# A minibinder against a UPF0102 protein from Eubacterium pyruvativorans

The starting design is an 82-residue minibinder that lays a strand, a loop and a helix against its target, UPF0102 protein SAMN05216508_101206 from Eubacterium pyruvativorans. All structures and binding outcomes here are computed, not measured.

Target sequence: MKDRKLLGDLGEEMAAGILYAEGYDILERKFRCRLGELDLILRKNGVICFCEVKTRMNGGESGPEEAVDRRKRHRIRGAAAYYLKEQHLEHAPVTFLVMGIQIMETVDPFLD

Starting binder: MIRIYLVELKVKLKEGFYILKINIYVFVNELFSPEADEKIKEVLKKGRKKLFEIFKKRNPLLKDVKEPSIKITIKIKDEEEI

A model of the two together, with the target as the first chain:
Amino acid sequence: MKDRKLLGDLGEEMAAGILYAEGYDILERKFRCRLGELDLILRKNGVICFCEVKTRMNGGESGPEEAVDRRKRHRIRGAAAYYLKEQHLEHAPVTFLVMGIQIMETVDPFLD
Amino acid sequence: MIRIYLVELKVKLKEGFYILKINIYVFVNELFSPEADEKIKEVLKKGRKKLFEIFKKRNPLLKDVKEPSIKITIKIKDEEEI
Repeated sequence: MKDRKLLGDLGEEMAAGILYAEGYDILERKFRCRLGELDLILRKNGVICFCEVKTRMNGGESGPEEAVDRRKRHRIRGAAAYYLKEQHLEHAPVTFLVMGIQIMETVDPFLD
Repeated sequence: MIRIYLVELKVKLKEGFYILKINIYVFVNELFSPEADEKIKEVLKKGRKKLFEIFKKRNPLLKDVKEPSIKITIKIKDEEEI
């Protein structure tokens, strides 16, 4: 019963589906290299997109903190650069997305 | 700009309701197309089924529930600085 991994995997699946519906081609899922990990690598209109998916239950960090305007840090930047070099895409335009998924579970005897 | 997809699953229990809410926040550098929203709803319906099965296994109150009601709402929220 590794609910955390199952929820994370489902979160990535939903994120990929949402982005695919928006016209993104999915290039990689769960890319790993010596510099780090990338959840999703996509492409739309020639732009390479790196998308991080964060799934939290109930008391996780608030959505605004998860949507770091400041790129969350550059922990994924090294892995992204590694991927671009490996694929000979060093000169492609790139963008970064963050998708937060918050799951809230409630039992309410009187919620009508 | 934040695009929010709200998925609510509600199950009637012997007394009260079990409610599972899923908020999906997309923090965008670019605008998402409203024309894709119907396709995205189908993605959310499939994800909801899988998610419910995960919670059903861990929650005895849900063991015999077959068809929970589902409500999917898409809200687009412009971030205000105030």

The binder's second strand, from Phe17 to Phe27, pairs through backbone hydrogen bonds with target residues Val98 to Asp108. The following loop meets target Glu22 and Tyr24. The binder's helix then runs along a target helix, with binder Lys50 and Arg58 forming salt bridges.

Every edit is on the binder. Each mutant is built from, and compared with, the best design so far, called the reference.

## The paired strand and its neighbors

The first edit, Tyr25Phe, removes a hydroxyl from a residue that hydrogen-bonds to target Gln102 and pairs with the target's Gly100 backbone. The prediction is that it makes the binder neither tighter nor looser, so the reference stays. Phe25 keeps the pairing and rests against Gln102, suggesting that the hydroxyl is dispensable.

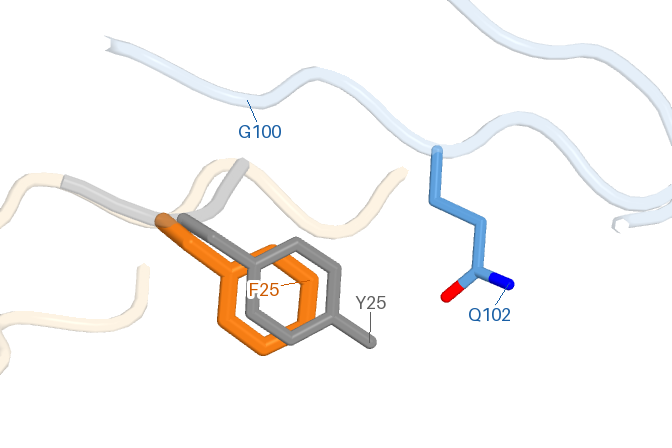
Tyr25Phe, with the old side chain in gray, the new one in orange, and target Gly100 and Gln102 in blue. Throughout, dashed lines are the polar contacts of just the one model drawn; the discussion ignores those that don't recur across predictions.

Val28Gly changes a loop residue that grazes target Leu97. In this model, it appears to leave the binder better at binding, and the mutant becomes the reference. Gly28 only brushes target Phe96 and Leu97, but binder Glu30 now reaches Leu97 and binder Ser33 gains a hydrogen bond to target Glu22. Glycine's backbone freedom may let the loop settle.

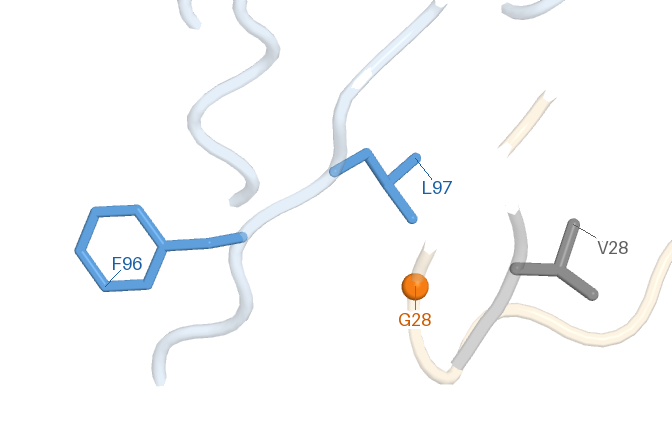
Val28Gly beside target Phe96 and Leu97.

The next mutant combines Val11Ala, at a first-strand position without steady target contact, with Ile40Val, where the helix meets target Ile18 and Glu22. Introducing both is predicted to raise binding, and both join Gly28 in the reference. Val40 keeps those partners and adds target Ala21, while binder Leu31 gains contact with target Tyr24 and a backbone hydrogen bond to target Lys44. Ala11 stays off the interface. Smaller side chains may allow closer seating, but neither edit can be credited alone.

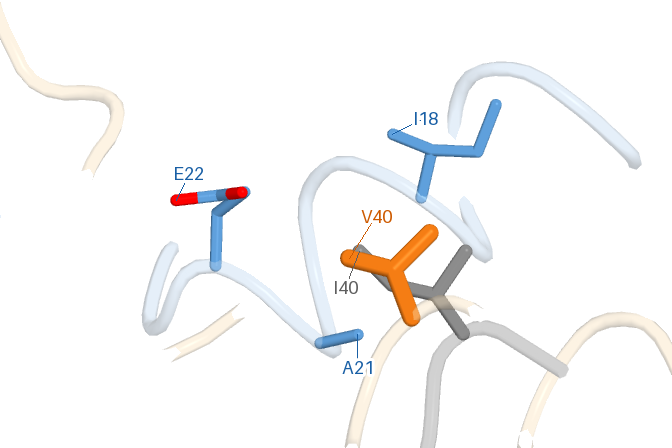
Ile40Val with target Ile18, Ala21 and Glu22.

Val26Thr alters a strand residue lying against target Met99. This variant is predicted to be a much weaker binder than the reference and is dropped. Thr26 still meets Met99, but binder Leu31 loses its bond to target Lys44. Threonine is shaped like valine, so the likely cost is a hydroxyl in greasy surroundings.

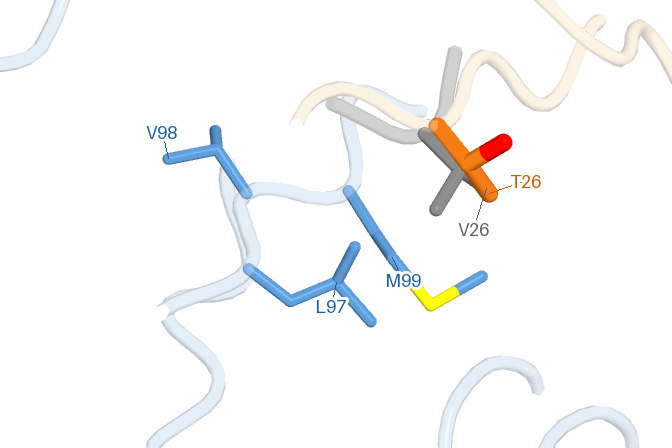
Val26Thr with target Leu97, Val98 and Met99.

Asn23Tyr and Ser33Asn change residues making backbone hydrogen bonds to target Gln102 and Glu22, respectively. The binder bearing both is predicted to underperform the reference by a wide margin. Both bonds persist and Tyr23 reaches target Met104, yet the loop lets go of target Leu19, Tyr24 and Lys44. Either edit could be responsible.

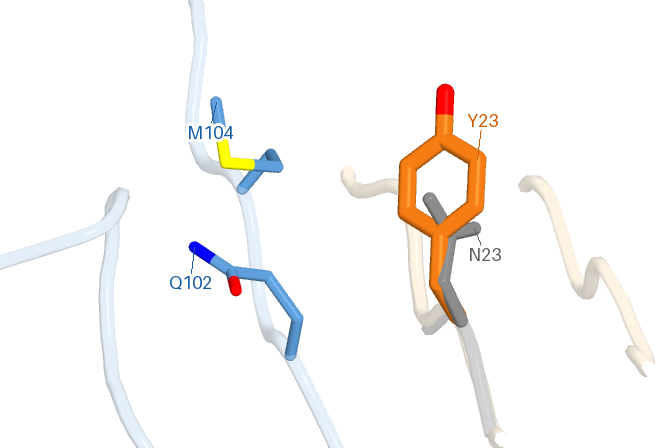
Asn23Tyr with target Gln102 and Met104.

## The strands, loops and helix

Leu6Asn sits in the first strand, where the leucine has no lasting target contact. With it, the binder is expected to rank far below the reference. Asn6 has no target partner either, but the loop's contacts shift and binder Phe55 leaves target Leu7. A polar residue here may disturb the binder's own core.

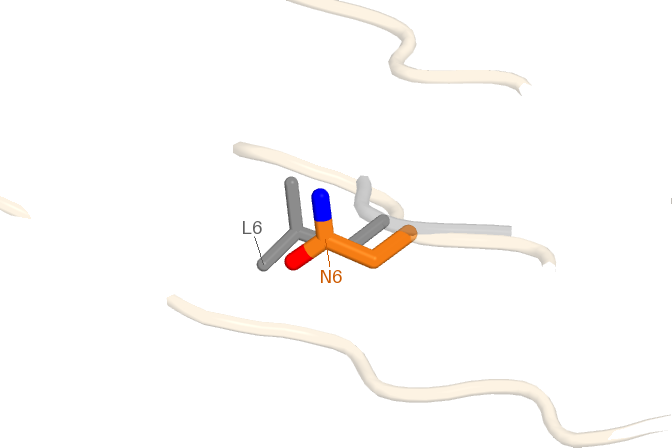
Leu6Asn, with no target residue near enough to draw.

Phe32Tyr comes with Val40Met. The phenylalanine nestles among target Leu19, Glu22, Tyr24 and Leu97, and the valine meets target Ile18, Ala21 and Glu22. Together the edits make a far looser binder in the prediction. Tyr32 merely skims Glu22, and Met40 retains only Ile18. An added hydroxyl or a longer side chain may fit poorly here, though their effects cannot be separated.

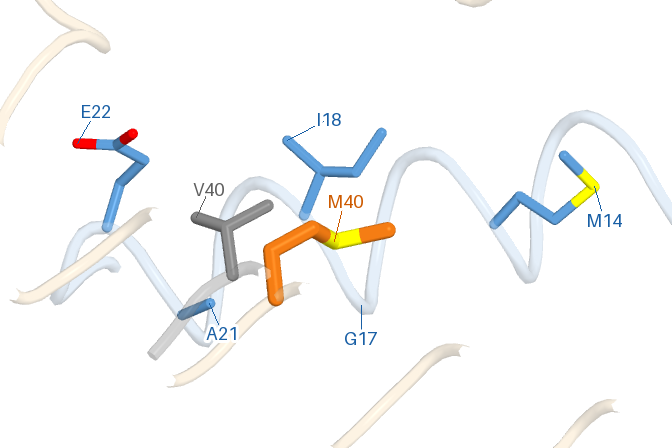
Val40Met with target Met14, Gly17, Ile18, Ala21 and Glu22.

Ile4Lys changes another first-strand residue with no steady target partner. In this model, it appears to leave the binder much worse at binding. Lys4 also stays off the target, while binder Leu31, Phe32 and Phe55 lose contacts. As at position 6, the effect is probably indirect, through the binder's hydrophobic packing.

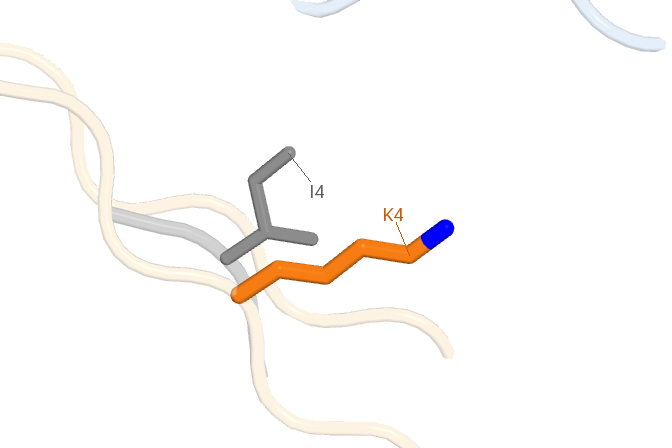
Ile4Lys, with no target residue close enough to show.

Glu15Gln and Tyr25Leu alter a loop residue grazing target Leu111 and a strand residue that now touches target Pro64 as well as Gly100. Introducing them is predicted to lower binding. Gln15 brushes target Pro109 and Leu25 keeps its partners, but binder Leu31 parts from target Tyr24 and Lys44. Position 25 may prefer a ring, since phenylalanine is tolerated, although Glu15Gln could also be the cause.

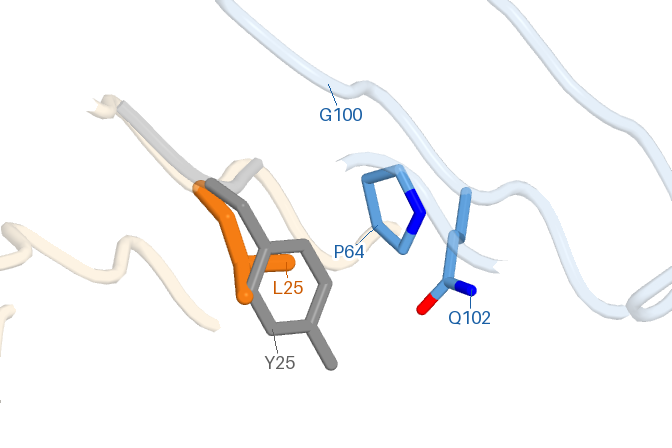
Tyr25Leu with target Pro64, Gly100 and Gln102.

Gly28Val restores valine where glycine lightly touches target Thr95 to Leu97, and the accompanying Arg58His replaces a helix residue salt-bridged to target Asp3 and Glu105. This variant is computed to be far weaker than the reference. Val28 leans on Leu97, but the loop loses target Leu19, Tyr24 and Lys44. His58, shorter and mostly uncharged, forms neither bridge. Both edits plausibly contribute.

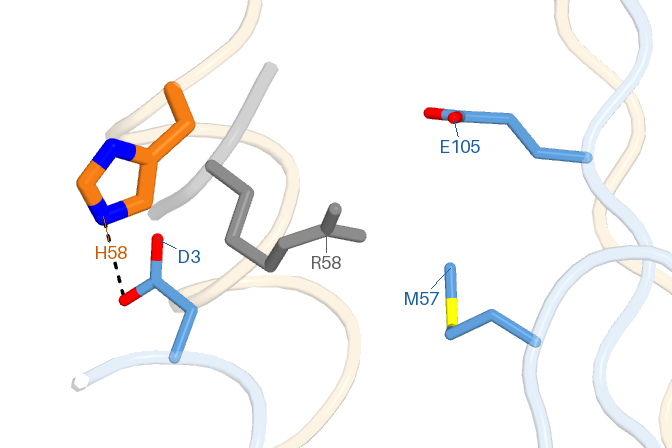
Arg58His with target Asp3, Met57 and Glu105.

Lys39Ser shortens a helix residue resting on target Ala21. The binder bearing it is predicted to perform like the reference, which stays unchanged. Ser39 hardly reaches Ala21, and binder Phe55 loses target Leu7, so neither contact seems essential.

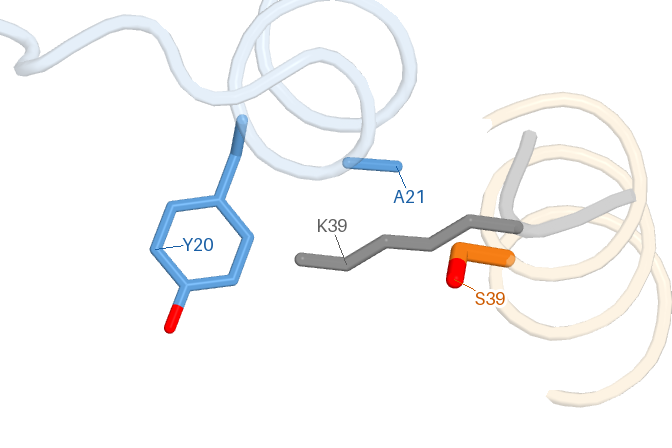
Lys39Ser beside target Tyr20 and Ala21.

## The paired strand and its flanking loops

Phe27Glu replaces a residue that meets target Val98 through both backbone pairing and packing. With it, the binder is expected to rank below the reference. Glu27 keeps only the pairing, probably because a carboxylate is a poor substitute for a ring against valine.

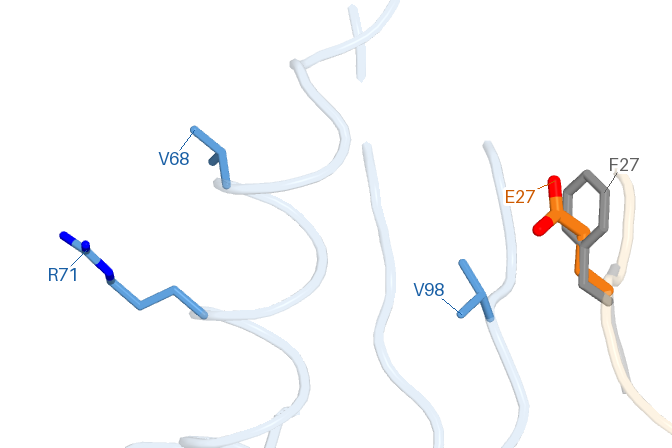
Phe27Glu with target Val68, Arg71 and Val98.

Ile22Gly removes a strand side chain that touches target Met14 and Ile103. As modelled, it makes the binder much looser. Gly22 only grazes target Gln102 and Ile103, and binder Phe27, Leu31 and Phe32 also lose contacts. Glycine likely leaves a cavity and makes the strand floppier.

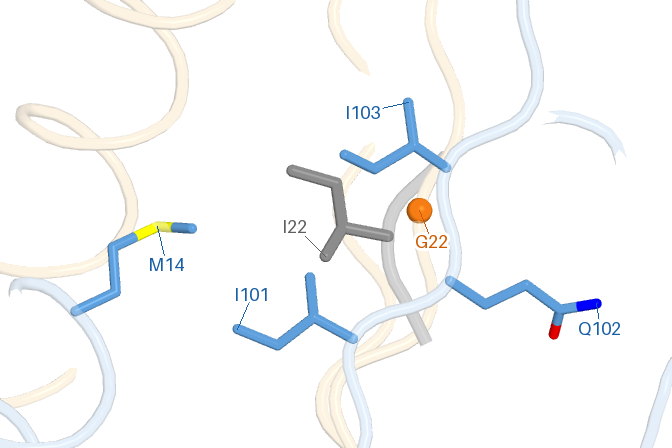
Ile22Gly with target Met14, Ile101, Gln102 and Ile103.

Gly16Ile lies in the loop before the paired strand, where glycine skims target Asp108 and Leu111. In this model, it appears to leave the binder far worse at binding. Ile16 gains packing against target Val107 and Pro109, yet the distant binder Leu31 and Phe32 lose contacts. The turn may need a backbone shape that isoleucine resists.

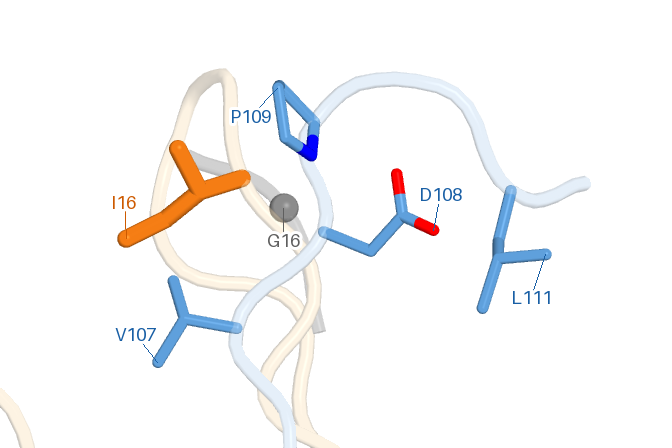
Gly16Ile with target Val107, Asp108, Pro109 and Leu111.

Gly28Leu changes the glycine lying lightly along target Thr95 to Leu97. Introducing it is predicted to lower binding sharply. Leu28 scarcely meets Leu97, and binder Leu31 loses target Tyr24 and Lys44. Since glycine also beats valine here, backbone freedom or small size probably matters more than hydrophobic surface.

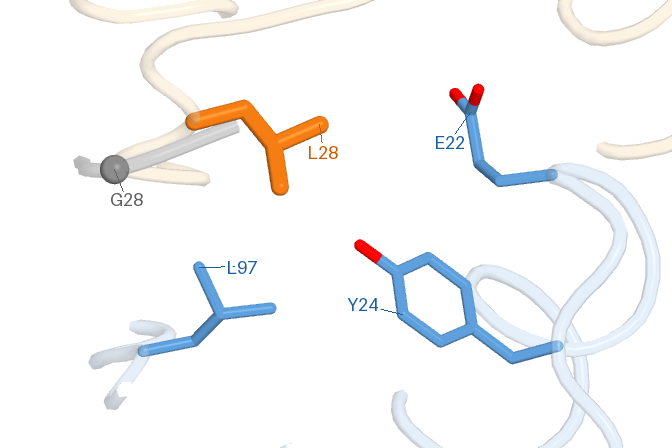
Gly28Leu with target Glu22, Tyr24 and Leu97, the old binder overlaid on the new pose.

Phe27Asn and Leu31Pro replace the ring on target Val98 and the leucine touching target Tyr24, Lys44 and Val47. This variant is a weaker predicted binder than the reference. Asn27 keeps only its backbone pairing, while Pro31, which has no backbone NH, just brushes Lys44 without a hydrogen bond. Lost packing at either site could explain the decline.

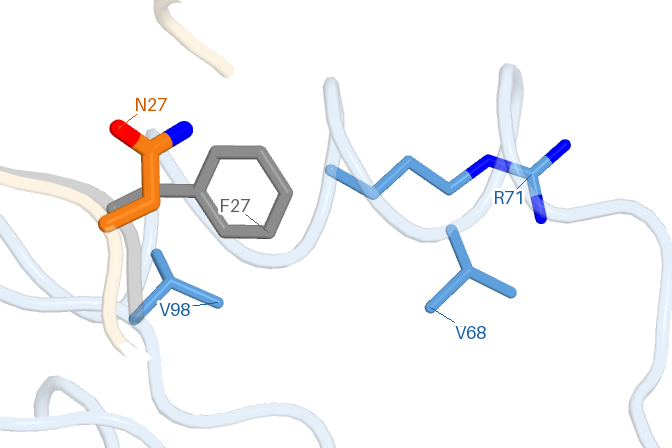
Phe27Asn with target Val68, Arg71 and Val98.

Ile24Phe enlarges a strand residue touching target Ile18 and Ile101, while Phe32Val shrinks the side chain among target Leu19, Glu22, Tyr24 and Leu97. The binder bearing both is predicted to underperform the reference greatly. Phe24 adds target Met14 and Met99, but Val32 holds no steady contact. Vacating that site may outweigh the gains, or Phe24 may itself crowd the interface.

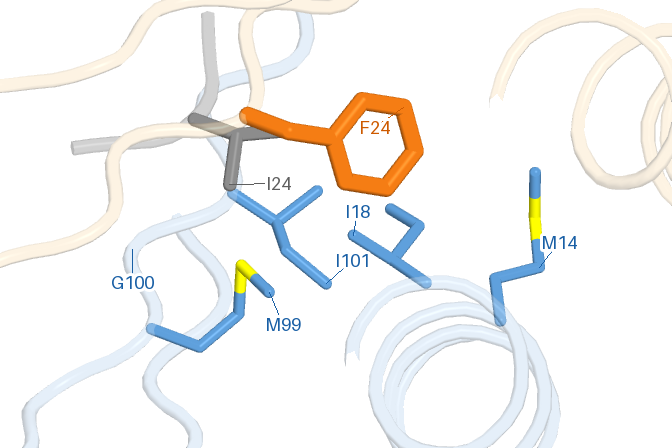
Ile24Phe with target Met14, Ile18, Met99 and Ile101.

Phe27Gly removes the side chain lying on target Val98 altogether. With it, the binder is expected to rank far below the reference. Backbone pairing survives, but the packing is gone, as with glutamate and asparagine. The larger penalty may reflect glycine's poor fit in strands.

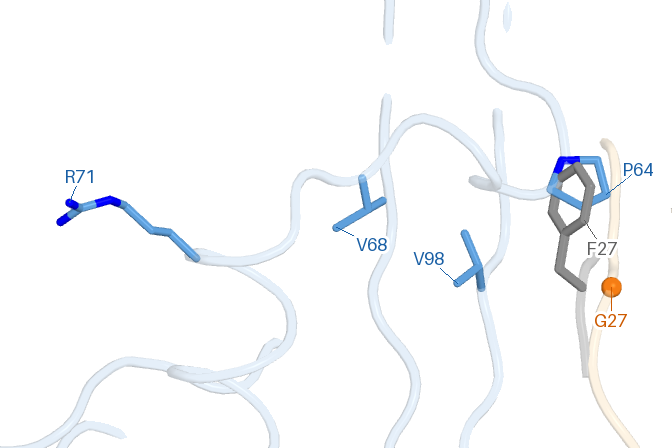
Phe27Gly with target Pro64, Val68, Arg71 and Val98.

## The whole interface

The best design carries Val11Ala, Val28Gly and Ile40Val. It is predicted to bind far better than the start, and its interface is modelled with confidence.

Final binder: MIRIYLVELKAKLKEGFYILKINIYVFGNELFSPEADEKVKEVLKKGRKKLFEIFKKRNPLLKDVKEPSIKITIKIKDEEEI

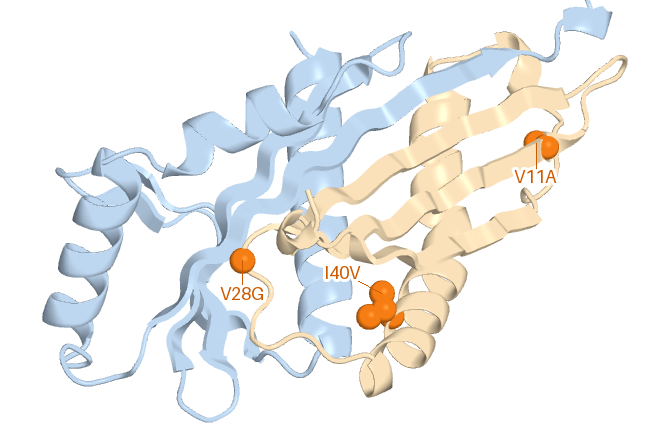
The final complex, with the target pale blue, the binder pale orange and the side chains that differ from the start as orange spheres.

Against this target, the predictions favor a paired strand with hydrophobic side chains: binder Ile22 against target Met14 and Ile103, binder Val26 against target Met99, and binder Phe27 against target Val98. Binder position 25 accepts tyrosine or phenylalanine, and position 39 lysine or serine.

In the binder's loops they favor glycine at 16 and 28. They also point to hydrophobic Leu31 and Phe32 around target Tyr24, compact Val40 against the target helix, and positively charged Arg58 beside target Asp3 and Glu105, though the evidence for those binder residues comes from paired edits.

The predictions disfavor glycine within the paired strand, polar replacements at binder positions 4, 6, 26 and 27, and bulk in place of the loop glycines. A new local contact is not enough to make an edit favorable, as many mutants with weaker predicted binding gain one while loosening the hold of binder Leu31 and Phe32.